# Antibody Fv mutations against an HxlR-family regulator

The binder, an antibody Fv, covers a helix that is acidic at one end and more hydrophobic at the other, along with neighbouring strands, loops and the tip of a second helix. This surface belongs to an HxlR-family transcriptional regulator from Bacteroidota. All structures and binding outcomes here are computed, not measured.

Target sequence: MYQKKLPEDLECGITITMRSFGGKWKPCIIDAIDKGFRRPSELHKVITEATPRVIDLQLRELETAGIVYKETGSGFPLYTAYYLTEKGESILPILALMNSWGLQNKSGVHDLQHQKKNRVICI

Starting binder: VH: QVQLQESGPGLVKPSQTLSLSCTVSGGSVSNIFDFWSWIRQYPGKGLEWIGYIDVAGTTNYNPSLKSRITISQHTSENQFSLKLNSVTVADTAVYYCAREHVGSGDGLGFDIWGQGTMVTVSS VL: QSVLTQPPSASGSPGQSVTISCTGTSSDPDLLVYVSWYQHHPGKAPKLIISEVNKRPSGVPDRFSGSKSGNTASLTVSGLQAEDEAEYYCSSRLPSRIFVFGGGTKLTVL

In silico complex, binder last:
Amino acid sequence: MYQKKLPEDLECGITITMRSFGGKWKPCIIDAIDKGFRRPSELHKVITEATPRVIDLQLRELETAGIVYKETGSGFPLYTAYYLTEKGESILPILALMNSWGLQNKSGVHDLQHQKKNRVICI
Amino acid sequence: QVQLQESGPGLVKPSQTLSLSCTVSGGSVSNIFDFWSWIRQYPGKGLEWIGYIDVAGTTNYNPSLKSRITISQHTSENQFSLKLNSVTVADTAVYYCAREHVGSGDGLGFDIWGQGTMVTVSS
Amino acid sequence: QSVLTQPPSASGSPGQSVTISCTGTSSDPDLLVYVSWYQHHPGKAPKLIISEVNKRPSGVPDRFSGSKSGNTASLTVSGLQAEDEAEYYCSSRLPSRIFVFGGGTKLTVL
């Protein structure tokens, strides 16, 4: 059984950042919500490389982290829409800088022809 | 305390380019939590958002004006600027620069404004 | 042609309450998600008084409050004072951080 040593660098801002919205899909979800894709069904359609279950799990994690909040409609079928909190809004310039760096450094390492992967900002 | 001051010519001839600068004092134009906007007020009418720039150099423009707008950041002077091309009498307005600061807990919105500068477009 | 409609004027006597409306011109659900209110005295810079529909920034008196119902956001100023005489603007932030403003309301304190 492998266990990560604790406490790991809890004073490191990069570590705190990666725990907040790091990972494969959370940046893409945040960006998509900013662009108006707010319902889980809409997010599933634009982030096609992730399963719906993974997207829904990461939405709950983002909500627990205070990055998004949800509102639930009262009609049938019952719908849910996600919105960025002020904390979530503060992440957007960080994602833009990560995307700019990634685009400037894309040559060589991940140049796989017909394997289009979502990189930093995918939508 | 952060303060904003607009500067530029008060009179511009039709078909010319309106150029304005906003000087930031008591803070940095390069702050990652700040979005720097231009907003104008028509004589006797309401406000119109023109666009913003952030630390990543990401700009966003009012769709109705987008083809005529350039917003730029000038880090060495701690300023950001507006250029509006091909002006007409309809562009006569008081022009404000404004900051939106995210992540403070005070909510979203333009929390700091300049005093405004009147720009008249006339022959 | 603003997508947010405000009455051009409102009035009240000192000590009373007044409510200023901000109504979306369409039923677009994104139109009134992030509503803010600004107070503008002539010759001064506008001041943010309400953010995110009902949040008061630090330093704003608690007699200013905001709410939303249906397709209308509202600013309520209770306990009117002479210095509350100003123009009041609602604003909404739309997806991809596009901003729109209402036409403004001149509040007169009688």
């Amino acid at each position: 059984m492998y266990q990560k040593k604790l406490p790991e660098d809890l004073e490191c801002g990069i570590t705190i950042t990666m725990r907040s919205f790091g990972g494969k899909w959370k940046p893409c979800i945040i960006d998509a919500i900013d662009k108006g894709f707010r319902r889980p069904s809409e997010l599933h359609k634009v982030i096609t490389e992730a399963t719906p279950r993974v997207i829904d799990l990461q939405l709950r994690e983002l909500e627990t982290a205070g990055i998004v909040y949800k509102e639930t409609g009262s009609g049938f079928p019952l719908y849910t829409a996600y919105y960025l909190t002020e904390k979530g809004e503060s992440i957007l310039p960080i994602l833009a800088l990560m995307n700019s760096w990634g685009l400037q450094n894309k040559s060589g390492v991940h140049d796989l022809q017909h394997q289009k992967k979502n990189r930093v900002i995918c939508i | 305390q952060v303060q904003l001051q607009e500067s530029g010519p008060g009179l511009v001839k039709p078909s010319q380019t309106l150029s304005l600068s906003c000087t930031v004092s008591g803070g940095s134009v390069s702050n990652i939590f700040d979005f720097w906007s231009w907003i104008r007020q028509y004589p006797g009418k309401g406000l119109e958002w023109i666009g913003y720039i952030d630390v990543a150099g990401t700009t966003n423009y009012n769709p109705s004006l987008k083809s005529r707008i350039t917003i730029s950041q000038h880090t060495s002077e701690n300023q950001f600027s507006l250029k509006l091309n091909s002006v007409t009498v309809a562009d006569t307005a008081v022009y404000y620069c404004a900051r939106e600061h995210v992540g403070s807990g005070d909510g979203l919105g333009f929390d700091i404004w300049g005093q405004g500068t009147m720009v008249t477009v006339s022959s | 042609q603003s997508v947010l409609t405000q009455p051009p004027s409102a009035s009240g006597s000192p000590g009373q309450s007044v409510t200023i409306s901000c109504t979306g011109t369409s039923s677009d659900p994104d139109l009134l998600v992030y509503v803010s209110w600004y107070q503008h005295h002539p010759g001064k810079a506008p001041k943010l008084i309400i953010s995110e529909v009902n949040k008061r920034p630090s330093g704003v008196p608690d007699r200013f409050s905001g709410s939303k119902s249906g397709n209308t956001a509202s600013l309520t100023v209770s306990g009117l004072q002479a210095e509350d005489e100003a123009e009041y603007y609602c604003s909404s932030r739309l997806p991809s951080r596009i901003f729109v403003f209402g036409g403004g309301t001149k509040l007169t304190v009688l």

Numbering runs sequentially along each chain, not by an antibody scheme. Binder residues are marked heavy-chain or light-chain, and unmarked residues are the target's. Each round mutates the parent sequence, the best design up to that point.

Round 1. Light-chain S96Q changes a CDR-L3 serine whose backbone hydrogen-bonds to that of D34. Think of it as a predicted upgrade to binding, and it enters the parent sequence. Glutamine keeps the backbone bond and also rests against K35, so its longer reach probably adds useful contact.

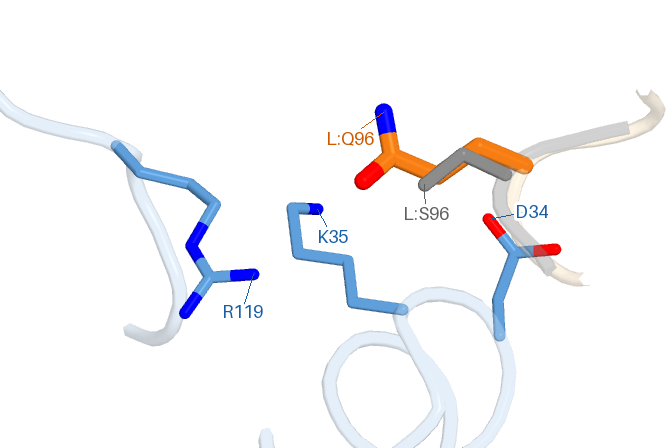
Light-chain S96Q near target D34 and K35, with the old side chain gray, the new one orange and target residues blue. Each close-up shows one of several predicted models, with close polar atoms joined by dashes; the text counts only contacts that most of the models share.

Round 2. Heavy-chain E100R + V102L + L108F alters CDR-H3, where the glutamate has no steady contact, the valine touches E86 and S90, and the leucine touches E86 and E89. The variant gains predicted affinity and becomes the parent sequence. The arginine forms a salt bridge with E89, the new leucine adds contact with E89, and the phenylalanine extends to T85. Light-chain R97 moves its salt bridge from E89 to D34. Charge matching and fuller packing could both help, but this round cannot separate them.

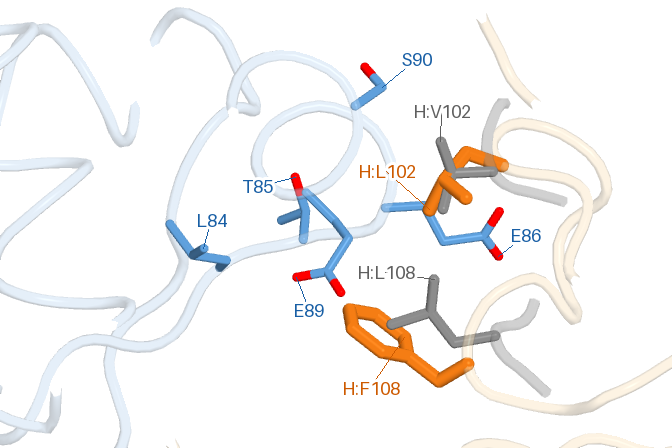
Heavy-chain L108F and V102L beside target T85, E86, E89 and S90.

Round 3. Light-chain R93K + P95D + R97K changes CDR-L3. Both arginines pair with D34, the first also with E89, and the proline lies against G36. The mutations are predicted to loosen binding greatly and are dropped. The variant cannot be placed reliably, so its contacts are unknown. Lysine may not reproduce arginine's broad hydrogen bonding, or aspartate may be unwelcome near D34.

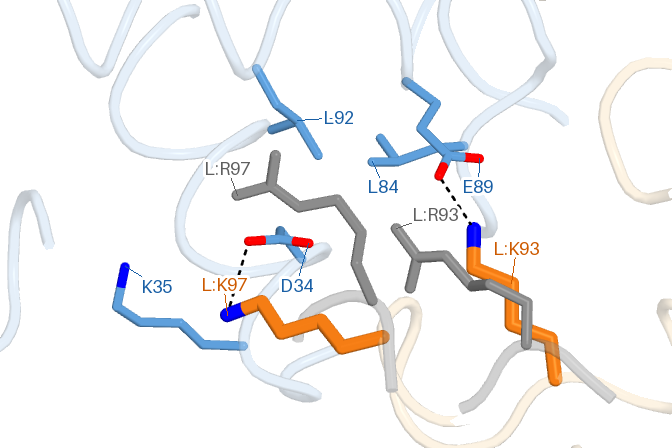
Light-chain R93K and R97K with target D34, E89 and L92.

Round 4. Light-chain E52N removes a CDR-L2 negative charge lying close to the equally negative E86. Think of it as a major downgrade to predicted binding, which leaves the parent sequence unchanged. Asparagine finds no steady partner, and contacts disappear elsewhere, including the backbone bond between light-chain Q96 and D34. Relieving repulsion ought to help, so the local contacts do not explain this result.

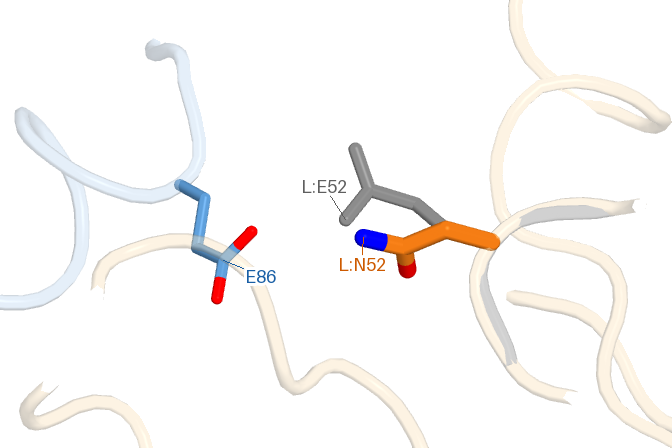
Light-chain E52N near target E86, with the old binder laid onto the new pose.

Round 5. Heavy-chain S104K replaces a CDR-H3 serine that hydrogen-bonds to E86 through its backbone. The variant loses a great deal of predicted affinity and is set aside. Lysine only grazes E86, without that bond or a salt bridge, while new contacts arise elsewhere with I94, Y79 and Y83. Backbone fit seems to matter more here than an opposite charge.

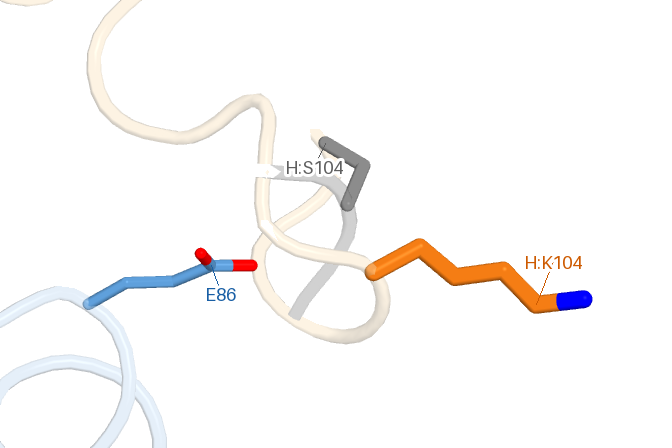
Heavy-chain S104K beside target E86.

Round 6. Heavy-chain L102D + light-chain D28S + light-chain P95Y changes a leucine touching E86, E89 and S90, an aspartate brushing R38, and the proline against G36. Together they sharply loosen modelled binding and are not kept. No dependable binding arrangement emerges. An acid facing two glutamates is one possible cause, and a bulky ring replacing the rigid proline is another.

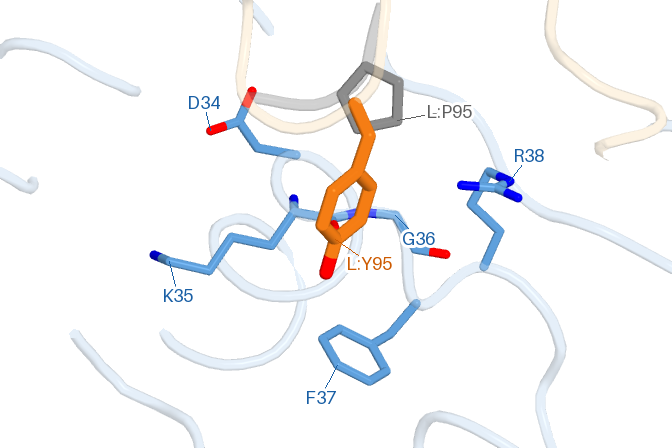
Light-chain P95Y near target K35, G36 and R38, with the variant laid onto the earlier design's pose.

Round 7. Heavy-chain G105R + heavy-chain G107S + light-chain D30I replaces two glycines whose backbones bond to E86 and a CDR-L1 aspartate paired with R38. Think of the set as a steep predicted downgrade, so the parent sequence stands. The model is unsure where this variant sits. Glycine permits turns that other residues resist, so the loop around E86 may be distorted, though the isoleucine could also contribute.

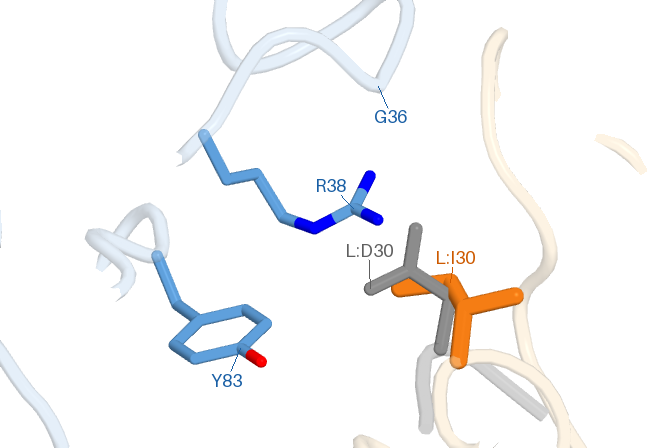
Light-chain D30I near target R38 and Y83, with the variant laid onto the earlier design's pose.

Round 8. Light-chain Q96R revisits the glutamine that bonds to the D34 backbone and touches K35. The variant roughly keeps its predicted affinity, and glutamine stays. Arginine retains both contacts but brings a positive charge close to K35. Since both long residues suit this position, reach appears more important than charge.

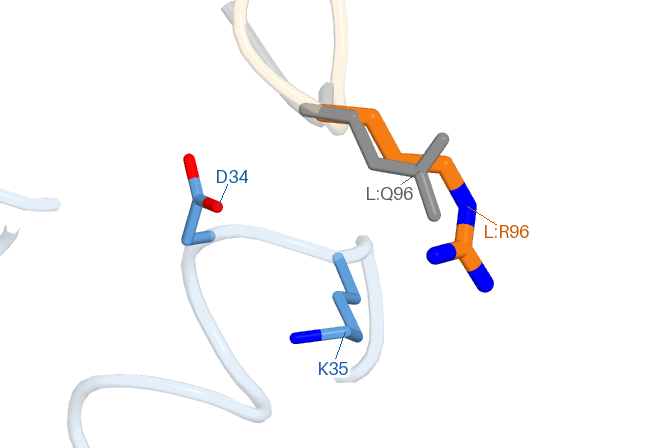
Light-chain Q96R beside target D34 and K35.

Round 9. Heavy-chain F35Y adds a hydroxyl to a CDR-H1 ring resting on P93. Engineered into the parent sequence, it tightens predicted binding and is carried forward. Tyrosine preserves the ring contact and hydrogen-bonds to the E89 backbone, probably gaining a polar interaction at little cost in shape.

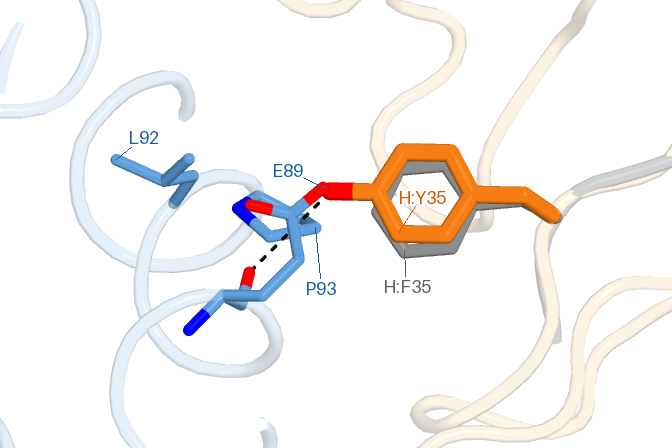
Heavy-chain F35Y with target E89, L92 and P93.

Round 10. Heavy-chain D106G strips the side chain from a CDR-H3 residue whose backbone bonds to E86. Think of it as a large downgrade to computed binding, and the aspartate stays. Glycine still makes the bond, but heavy-chain Y35 loses its link to E89. The local contacts offer little explanation, though another glycine may leave this loop too flexible.

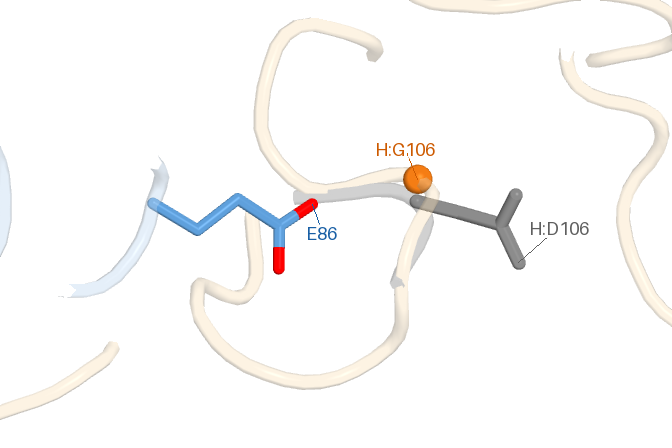
Heavy-chain D106G beside target E86.

Round 11. Heavy-chain L102V returns the leucine lying against E89 and S90 to the original valine. The variant keeps about the same predicted affinity, and the parent sequence retains leucine. Valine touches both residues and E86 as well, while the bond from heavy-chain D106 to E86 lapses. Either hydrophobic residue seems adequate, suggesting that round 2 owes more to its other mutations.

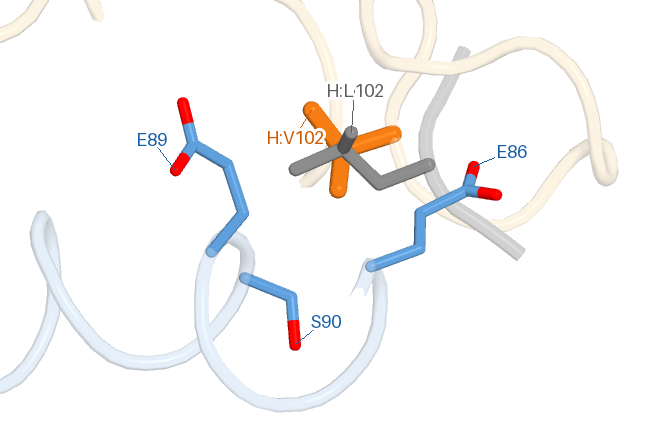
Heavy-chain L102V with target E86, E89 and S90.

Round 12. Heavy-chain D54E + light-chain D30G changes a CDR-H2 aspartate touching P93 and the CDR-L1 aspartate paired with R38. The pair tightens modelled binding and joins the parent sequence. Glutamate still touches P93, and glycine only skims R38 and Y83. Light-chain D28 now bridges to R38, light-chain P29 meets Y79, and light-chain Y34 leans on Y83. CDR-L1 may settle into a better fit, although neither mutation is tested alone.

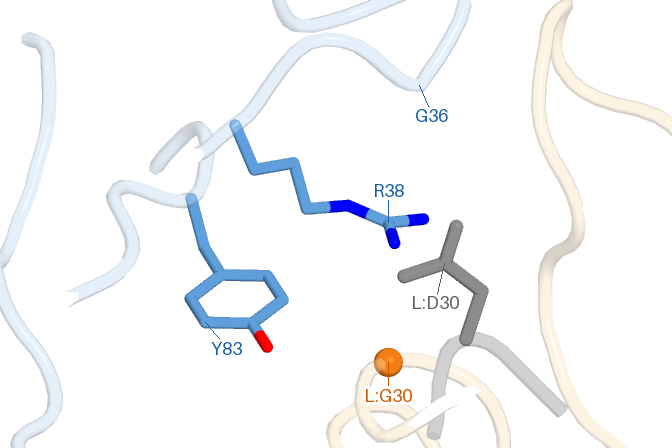
Light-chain D30G near target G36, R38 and Y83.

Round 13. Light-chain Y34L + E52N + Q96R changes the tyrosine that touches Y83 and bonds to the L84 backbone, the glutamate near E86, and the glutamine against D34 and K35. Think of it as a severe predicted downgrade, and none of it is kept. Its placement is too uncertain to assign contacts. Round 4 suggests that light-chain E52N could account for the loss, though leucine also lacks tyrosine's hydroxyl.

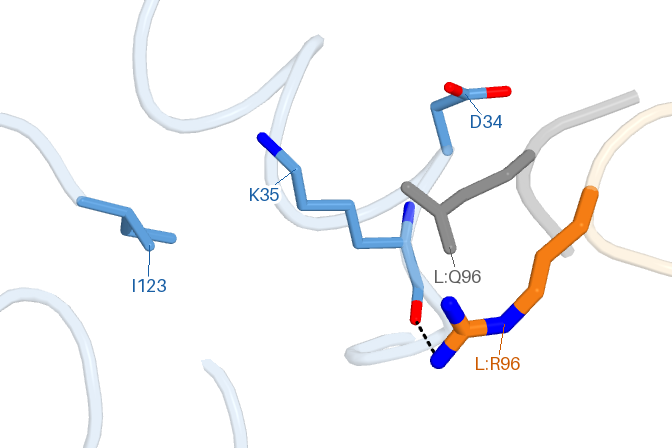
Light-chain Q96R near target D34 and K35.

Round 14. Light-chain V33A shortens a CDR-L1 valine sitting against Y83. The variant loses much of its predicted affinity and is discarded. Alanine touches Y69 instead, light-chain G30 gains a backbone bond to Y83, and light-chain P95 loses contact with K35. Valine's branched side chain probably supports the loop against Y83 in a way that a methyl group cannot.

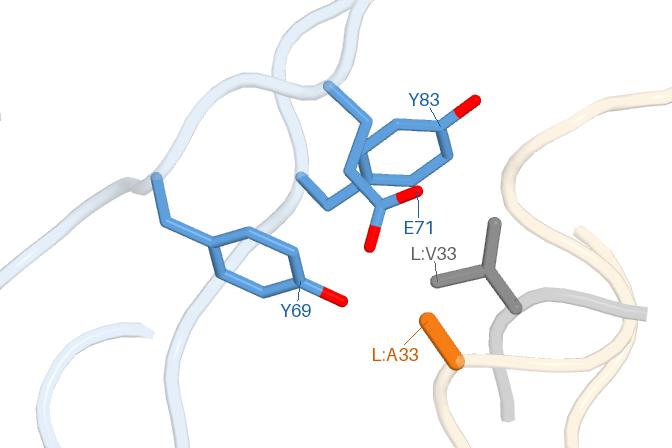
Light-chain V33A with target Y69, E71 and Y83.

The best design is the parent sequence from round 12, carrying heavy-chain F35Y + D54E + E100R + V102L + L108F and light-chain D30G + S96Q. It is predicted to bind far better than the starting binder, with a confidently modelled interface, although the round 9 hydrogen bond to E89 is absent from this model.

Final binder: VH: QVQLQESGPGLVKPSQTLSLSCTVSGGSVSNIFDYWSWIRQYPGKGLEWIGYIEVAGTTNYNPSLKSRITISQHTSENQFSLKLNSVTVADTAVYYCARRHLGSGDGFGFDIWGQGTMVTVSS VL: QSVLTQPPSASGSPGQSVTISCTGTSSDPGLLVYVSWYQHHPGKAPKLIISEVNKRPSGVPDRFSGSKSGNTASLTVSGLQAEDEAEYYCSSRLPQRIFVFGGGTKLTVL

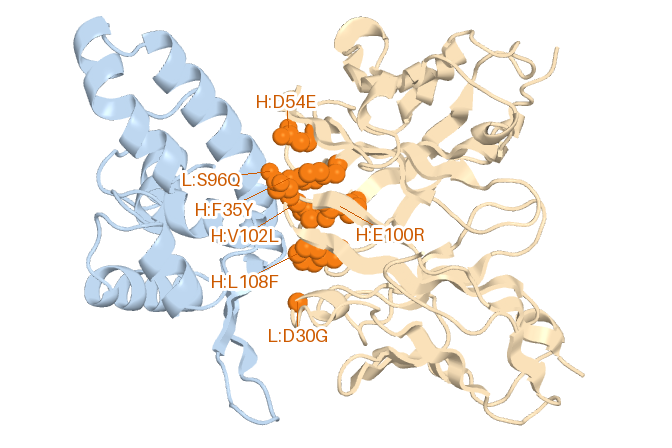
The whole final complex, with the target pale blue, the binder pale orange and side chains that differ from the start as orange spheres.

The predictions favor a binder that holds E86 with the backbone of heavy-chain 103 to 107, keeping its glycines, serine and aspartate. Hydrophobic residues at heavy-chain 102 and 108 flank that loop, and arginines at heavy-chain 100 and light-chain 93 and 97 meet the acidic E89 and D34. Tyrosine at heavy-chain 35 suits P93, and a long polar side chain at light-chain 96 suits K35. Light-chain V33 and Y34 cover Y83, while an acid in CDR-L1 pairs with R38.

The predictions argue against lysine at heavy-chain 104, glycine at heavy-chain 106, alanine at light-chain 33 and asparagine at light-chain 52, despite the apparent charge clash of the glutamate there. Replacing light-chain P95, the CDR-L3 arginines or the glycines around E86 also looks risky, though that evidence comes only from combined mutations.